The binder covered a surface made mostly of loops on a hydrogenase maturation protease from Fundidesulfovibrio. The target's Leu20, Phe21, Ile136, Leu139 and Met140 supplied nonpolar side chains, Asp24, Glu138 and Glu142 were acidic, and Asn18, Thr52, Ser53, Arg55, Ser56 and His107 added further polar groups.

Target sequence: MDWSRMFKAPVVVFGCGNTLFGDDGLAPRAVAELAAEHEGRERDVAFVDAGTSVRSLLADLLLLGQAPGRLVVVDVVRDSGLEPGALSELRLGPPEPDLPERAMSLHQAPTPFLLRAMRDRLRCEVRVLSVQAARIPELMEEGLSPQALAALPALKEAIVSLCRTPSERSTQ

Starting 71-residue minibinder: MKIKISKKEYDLLQDGLEDPPPNDVLKSKDPEELGKFLGEGAEFLKKEGMSSKRIKELLSDFKKLWKKKNK

This is the structural model for those sequences.
């Protein structure tokens, strides 16, 4: 991973999930398409296919003490209660601790703890966008469902919208 | 190809890597690099209580999958 590239952009987008397991590949697919579409055009946003490495990437950033001004995390969920393809923005909880303080290092911490640490320790604006999957198989089976494919344009538009939203520090 | 890797097992192996390749072990550049990362993952899986037999099967399946996706 070229860390200097990841920190050249004030906004970084992580597409999270595994393309080998059905709709769990929706976010990586959306981010990969956006990366290709914005190649050489937008220096303000870096689109990163984080795939299955998001926890390791966050731990490394925290150990280095470096973060973009805004981190947009795109995740695929199966149990939101919404229709397949539905989008929602998830709130990180308050900075109150959970059990990770018993972990002896950041690589033992769960992803929600790492995201809160990015926000609270590194003053990174963290936004989490989730998309409801139609199907995530238990065993390996590649390919997006028709519902996930249909949701792809709206997901990409929502990601771009989050990247261009003004910082909340400028309210009032 | 009959690959029996569950998503949970896949994710757990990836969580065990200290310095993963780009964003997935399957994107390793050659068999030697793949072997290094699979070795790291295997040590983590052992610490998490996975049997040596299941670990061996899992690593074999990852290598088969890597070969298919890289030629």
């Amino acid at each position: 991973m070229d860390w200097s590239r990841m920190f050249k952009a004030p906004v970084v987008v992580f597409g999270c999930g595994n393309t080998l397991f059905g709709d769990d590949g929706l976010a990586p697919r959306a981010v990969a398409e956006l990366a290709a579409e914005h190649e050489g055009r937008e220096r303000d946003v870096a689109f990163v296919d984080a795939g299955t490495s998001v926890r390791s990437l966050l731990a490394d950033l925290l150990l280095l003490g470096q973060a973009p001004g805004r981190l947009v995390v795109v995740d695929v969920v199966r149990d939101s209660g919404l229709e397949p393809g539905a989008l929602s923005e998830l709130r990180l909880g308050p900075p109150e601790p959970d059990l990770p303080e018993r972990a002896m290092s950041l690589h033992q911490a769960p992803t929600p703890f790492l995201l809160r640490a990015m926000r609270d320790r590194l003053r990174c604006e963290v936004r989490v966008l989730s998309v409801q999957a139609a199907r995530i198989p238990e065993l390996m089976e590649e390919g997006l469902s028709p519902q996930a494919l249909a949701a792809l344009p709206a997901l990409k538009e929502a990601i771009v919208s989050l990247c261009r939203t003004p910082s909340e520090r400028s309210t009032q | 190809m009959k690959i029996k890797i569950s998503k949970k097992e896949y994710d757990l192996l990836q969580d065990g890597l200290e310095d993963p390749p780009p964003n997935d072990v399957l994107k390793s550049k050659d068999p030697e690099e793949l072997g290094k990362f699979l070795g790291e993952g295997a040590e983590f899986l052992k610490k998490e209580g996975m049997s040596s037999k299941r670990i061996k099967e899992l690593l074999s399946d990852f290598k088969k999958l890597w070969k298919k996706k890289n030629k």

All structures and outcomes here came from computational prediction, not from laboratory measurement. Each variant was compared with the parent sequence, the best design up to that point. Replacements always refer to binder residues.

The first variant combined Ser6 to Val and Pro21 to Ser, both in loops, with Lys7 to Leu in helix 1, and was predicted to diminish binding greatly. Lys7 had lain against the target's Phe21 and Ile136, formed a salt bridge with its Asp24 and shared a backbone hydrogen bond with Glu138. The other two positions had made little contact. Losing the lysine's charge was a plausible cause, but the variant could not be placed reliably on the target.

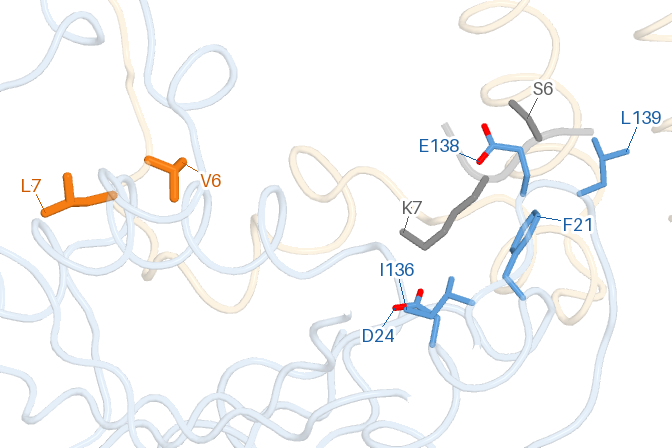
Lys7 to Leu and Ser6 to Val, overlaid on the parent's pose near target Phe21, Asp24 and Glu138, with old side chains gray, new ones orange and target residues blue. Here and below, any dashes link polar atoms that lie close in one sampled model; the text follows the consensus of the predictions, so the two can differ.

Ile3 to Phe, in the N-terminal loop, together with Tyr10 to Trp, in helix 1, was predicted to boost binding. Phe3 kept the isoleucine's contact with the target's Met140. Trp10 gave up the tyrosine's contact with target Asn18 but reached Met140 as well as Leu20 and Phe21, so its larger ring may have covered this nonpolar patch better. The pose also shifted: binder Asn23 gained a hydrogen bond to target Thr52, while binder Pro20 left Ser56. Both replacements were kept.

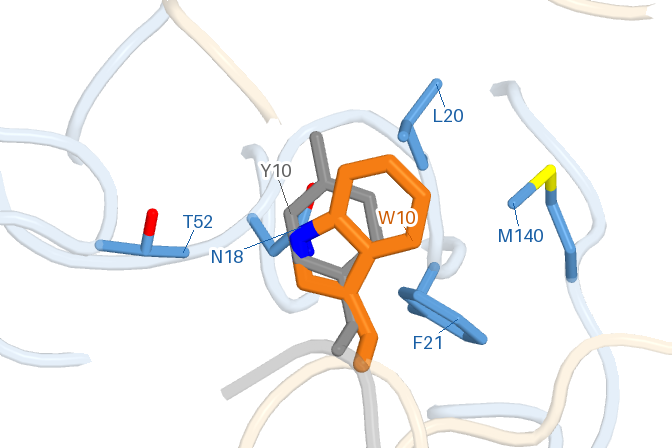
Tyr10 to Trp beside target Asn18, Leu20, Phe21 and Met140.

Two loop replacements, Ile5 to Val and Glu18 to Gln, were together predicted to diminish binding. Val5 preserved both the backbone hydrogen bond and the packing with target Met140, and Gln18 turned a marginal contact with Ser56 into a hydrogen bond. These contacts did not explain the decline, and the parent sequence stayed.

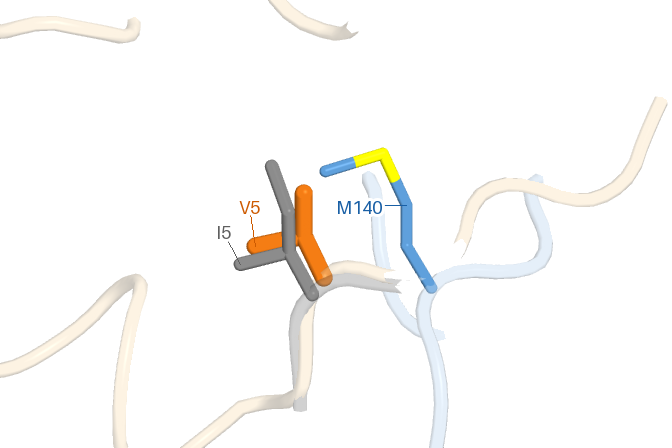
Ile5 to Val beside target Met140.

Gln14 to Val in helix 1, with Glu18 to Asp and Pro21 to Thr in the following loop, was predicted to boost binding. Val14 still rested against target Thr52, although the glutamine's hydrogen bonds were gone. The shorter acid at position 18 formed a salt bridge with target Arg55, and Thr21 only grazed Thr52 and Ser53. Either the compact valine or the new charge pair could have helped. All three entered the parent sequence.

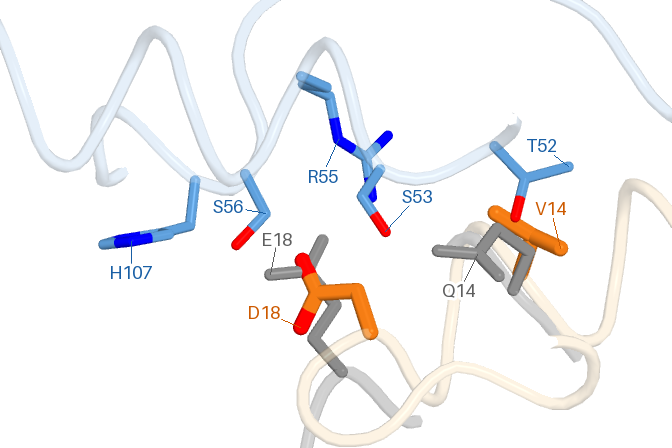
Gln14 to Val and Glu18 to Asp near target Thr52, Arg55 and Ser56.

A variant with Phe3 to Lys, Lys7 to Tyr and, in helix 4, Trp66 to Tyr was predicted to diminish binding. Lys3 lost the contact with target Met140, and binder Ile5 lost its hold there too. Tyr7 kept the lysine's packing but offered target Asp24 only a neutral hydrogen bond. Position 66 made no lasting contact either way. The losses at Met140 and Asp24 were both possible causes, and the variant was dropped.

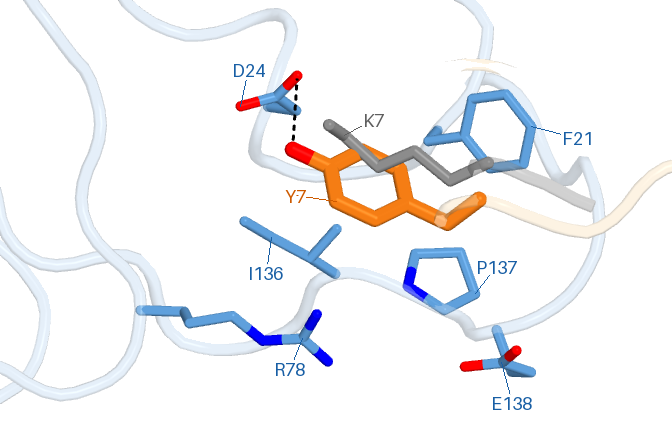
Lys7 to Tyr among target Phe21, Asp24, Ile136 and Glu138.

On its own, Ile5 to Thr was predicted to diminish binding and was not kept. Threonine retained the backbone hydrogen bond and packing with target Met140, but it put a hydroxyl where there had been only hydrocarbon. Elsewhere, the salt bridges from binder Lys7 and Asp18 disappeared, suggesting that the isoleucine helped seat the binder.

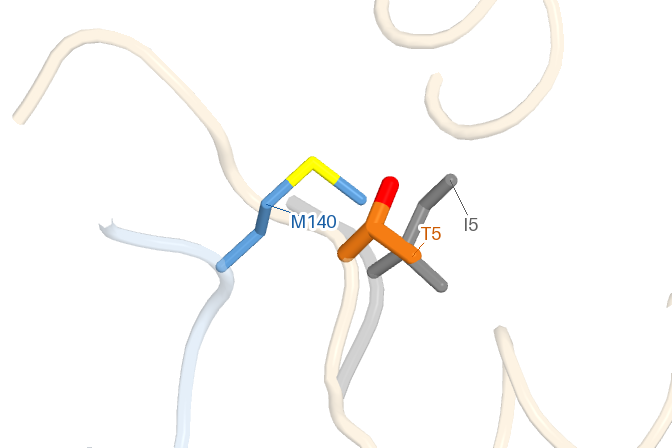
Ile5 to Thr next to target Met140.

Pairing Lys4 to Ile, in the N-terminal loop, with Asn23 to His, in helix 2, was predicted to diminish binding sharply. Lys4 had only brushed target Leu139, whereas Asn23 had hydrogen-bonded to the target's Asn18 and Thr52. A bulkier ring may not have fitted there, though no dependable pose emerged to show it. Neither replacement was retained.

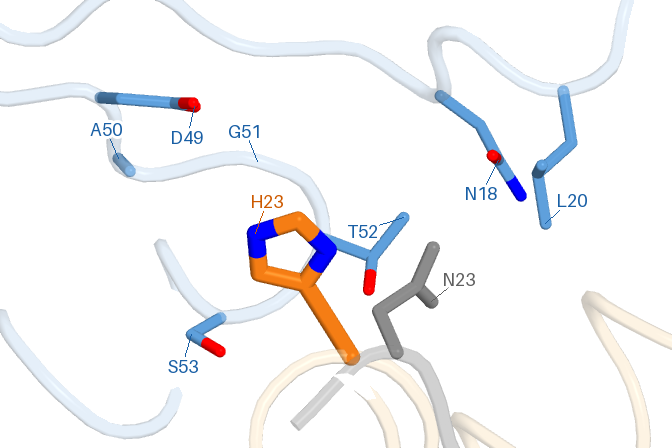
Asn23 to His near target Asn18, Leu20 and Thr52.

Asn23 to Ser alone was predicted to diminish binding. Serine kept a hydrogen bond to target Thr52 but lost the packing there and the bond to target Asn18. The binder's Asp18 also lost its salt bridge. Asparagine stayed, its amide apparently having the reach to link both target residues.

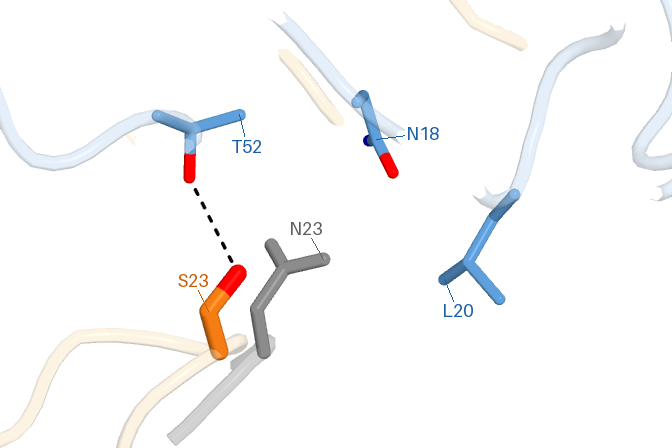
Asn23 to Ser beside target Asn18 and Thr52.

Combining Ile5 to Thr with Asp18 to Tyr was predicted to diminish binding greatly. Thr5 again held its Met140 contacts. Tyr18 traded the salt bridge with target Arg55 for packing against His107, and binder Asn23 lost its bond to target Asn18. Since Thr5 alone had cost less, the bulky tyrosine probably added to the damage. The parent sequence stood.

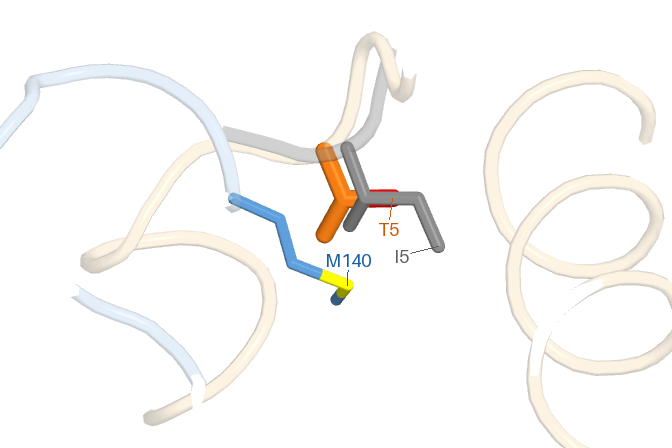
Ile5 to Thr against target Met140.

Asp24 to Phe in helix 2, with Leu65 to Thr and Lys69 to Tyr in helix 4, was predicted to diminish binding by a wide margin. Binder Phe24 found no stable partner, and Thr65 scarcely reached target Met140, which leucine had covered. Tyr69 swapped a salt bridge with target Glu142 for a hydrogen bond and packing. Weaker nonpolar and ionic contacts from helix 4 may both have contributed, and the set was discarded.

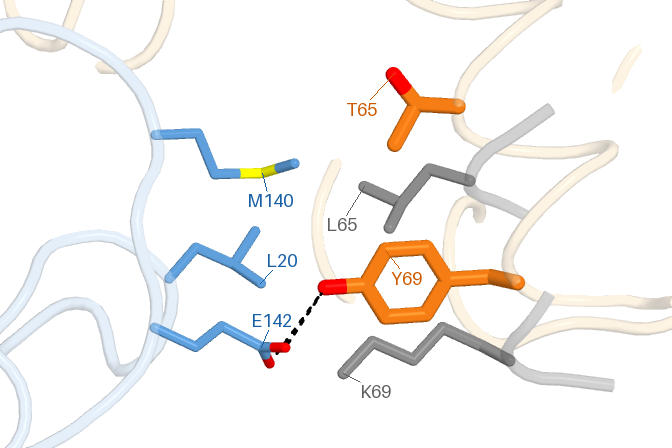
Lys69 to Tyr and Leu65 to Thr near target Met140 and Glu142.

Reverting Trp10 to Tyr was predicted to diminish binding, so tryptophan remained. Tyrosine touched the same target residues, Leu20, Phe21 and Met140, and added Asn18. However, binder Asp18 lost its salt bridge and Asn23 its bond to target Asn18. This single replacement showed that tryptophan mattered in its own right, perhaps by setting a pose that suited those polar contacts.

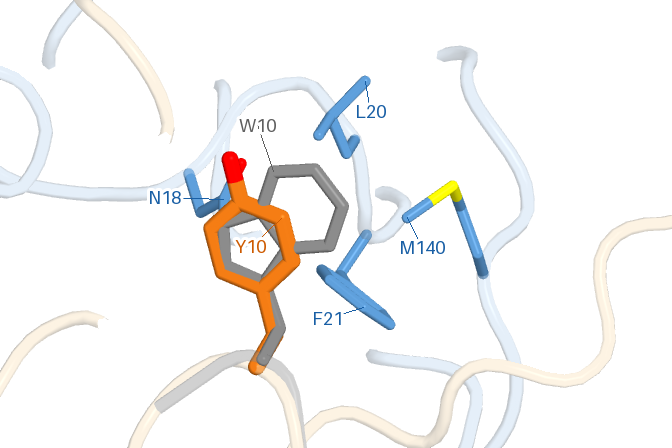
Trp10 to Tyr among target Asn18, Leu20, Phe21 and Met140.

Ser6 to Phe, just before helix 1, was predicted to boost binding. Serine had only skimmed the target's Phe21, Glu138 and Leu139, whereas the ring lay against Glu138 and Leu139. It probably buried the leucine and the glutamate's hydrocarbon stem, which serine was too small to cover. Phe6 joined the parent sequence.

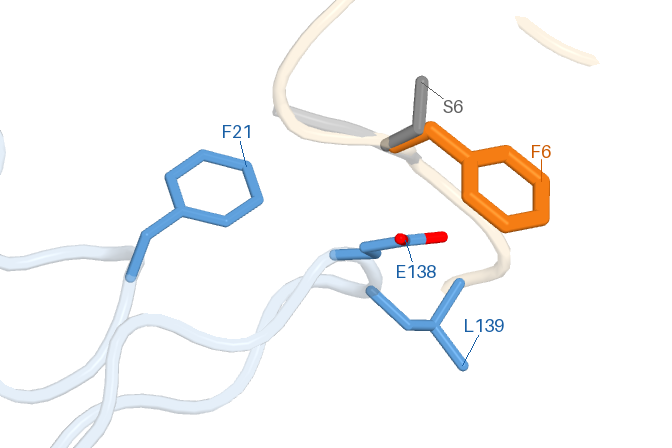
Ser6 to Phe beside target Phe21, Glu138 and Leu139.

Asp18 to Gln was predicted to leave binding essentially unchanged and was not adopted. In the updated parent sequence, Asp18 made only glancing contact with the target's Arg55, Ser56 and His107, while glutamine hydrogen-bonded to the Ser56 backbone. A negative charge at this loop position therefore seemed dispensable.

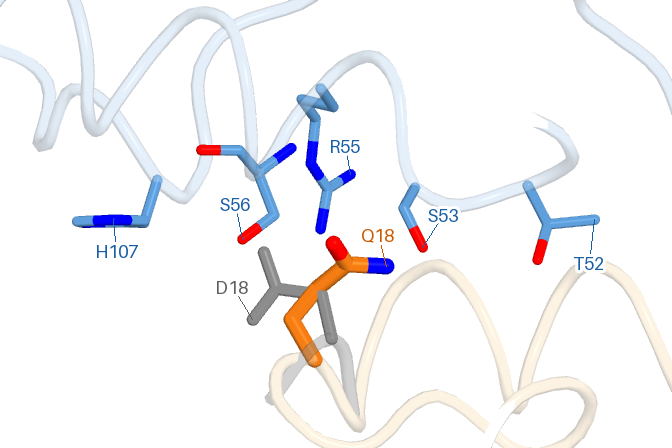
Asp18 to Gln near target Arg55, Ser56 and His107.

Together, Lys7 to Tyr, Asp18 to Glu and, in helix 2, Leu26 to Phe were predicted to diminish binding severely. Tyr7 added packing with target Glu138 but again reduced the Asp24 salt bridge to a hydrogen bond. Glu18 leaned on target His107, Phe26 lost the leucine's faint contact with Leu20, and binder Asn23 lost its bond to target Asn18. The decline fitted a preference for lysine at position 7 without isolating it. None of the three was kept.

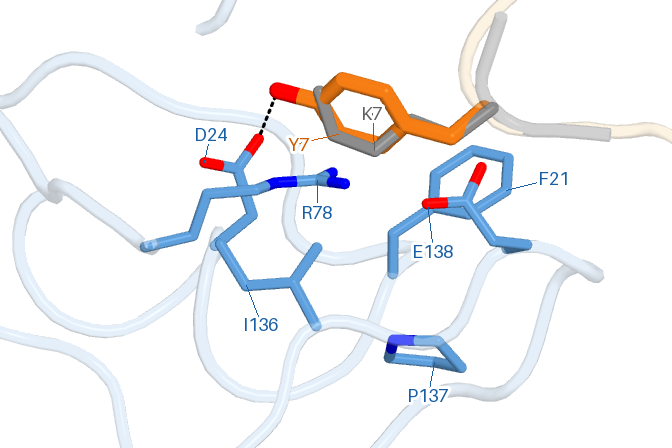
Lys7 to Tyr near target Phe21, Asp24 and Glu138.

Val14 to Arg with Leu65 to Gly was predicted to diminish binding greatly and was set aside. Where valine had met target Thr52, arginine brought a positive charge close to Arg55, probably causing repulsion. Glycine removed the contact with target Met140 and may also have loosened helix 4.

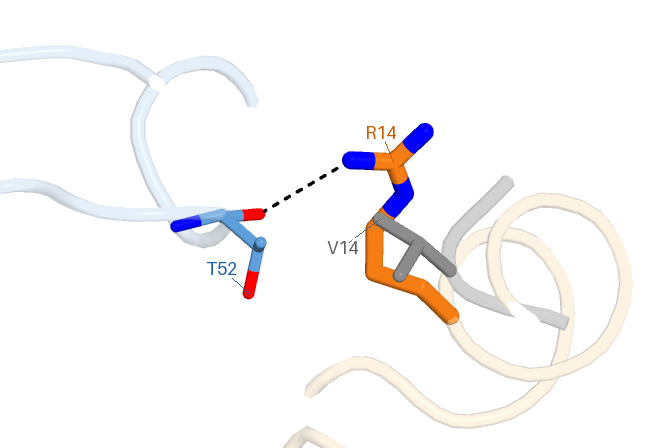
Val14 to Arg beside target Thr52.

The best design overall was the variant that introduced Phe6, which also carried Phe3, Trp10, Val14, Asp18 and Thr21. Its interface was modelled confidently, and it was predicted to bind far better than the starting design.

Final sequence: MKFKIFKKEWDLLVDGLDDPTPNDVLKSKDPEELGKFLGEGAEFLKKEGMSSKRIKELLSDFKKLWKKKNK

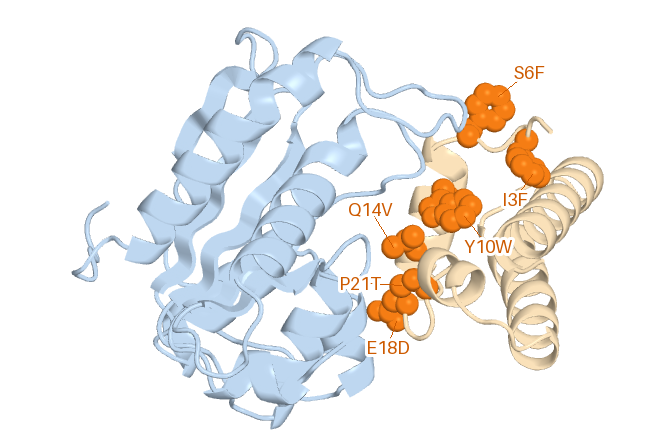
The final complex, with the target pale blue, the binder pale orange and side chains that differed from the start as orange spheres.

Overall, the predictions favored broad nonpolar coverage: Trp10 over the target's Leu20 and Phe21, Phe6 against Glu138 and Leu139, and Phe3, Ile5 and Leu65 around Met140. Single replacements supported Trp10, Phe6 and Ile5, as well as Asn23, whose amide linked the target's Asn18 and Thr52. The favored designs also kept compact Val14 against Thr52 and three charge pairs: binder Lys7 with target Asp24, Asp15 with Arg55, and Lys69 with Glu142. Asp15 was never varied, and the two lysines changed only in combinations. Position 18 accepted either aspartate or glutamine. The predictions argued against smaller or more polar side chains around Met140 and against shortening Asn23. Less directly, they disfavored neutralizing either lysine, placing tyrosine at position 18 or bringing a positive charge near the target's Arg55.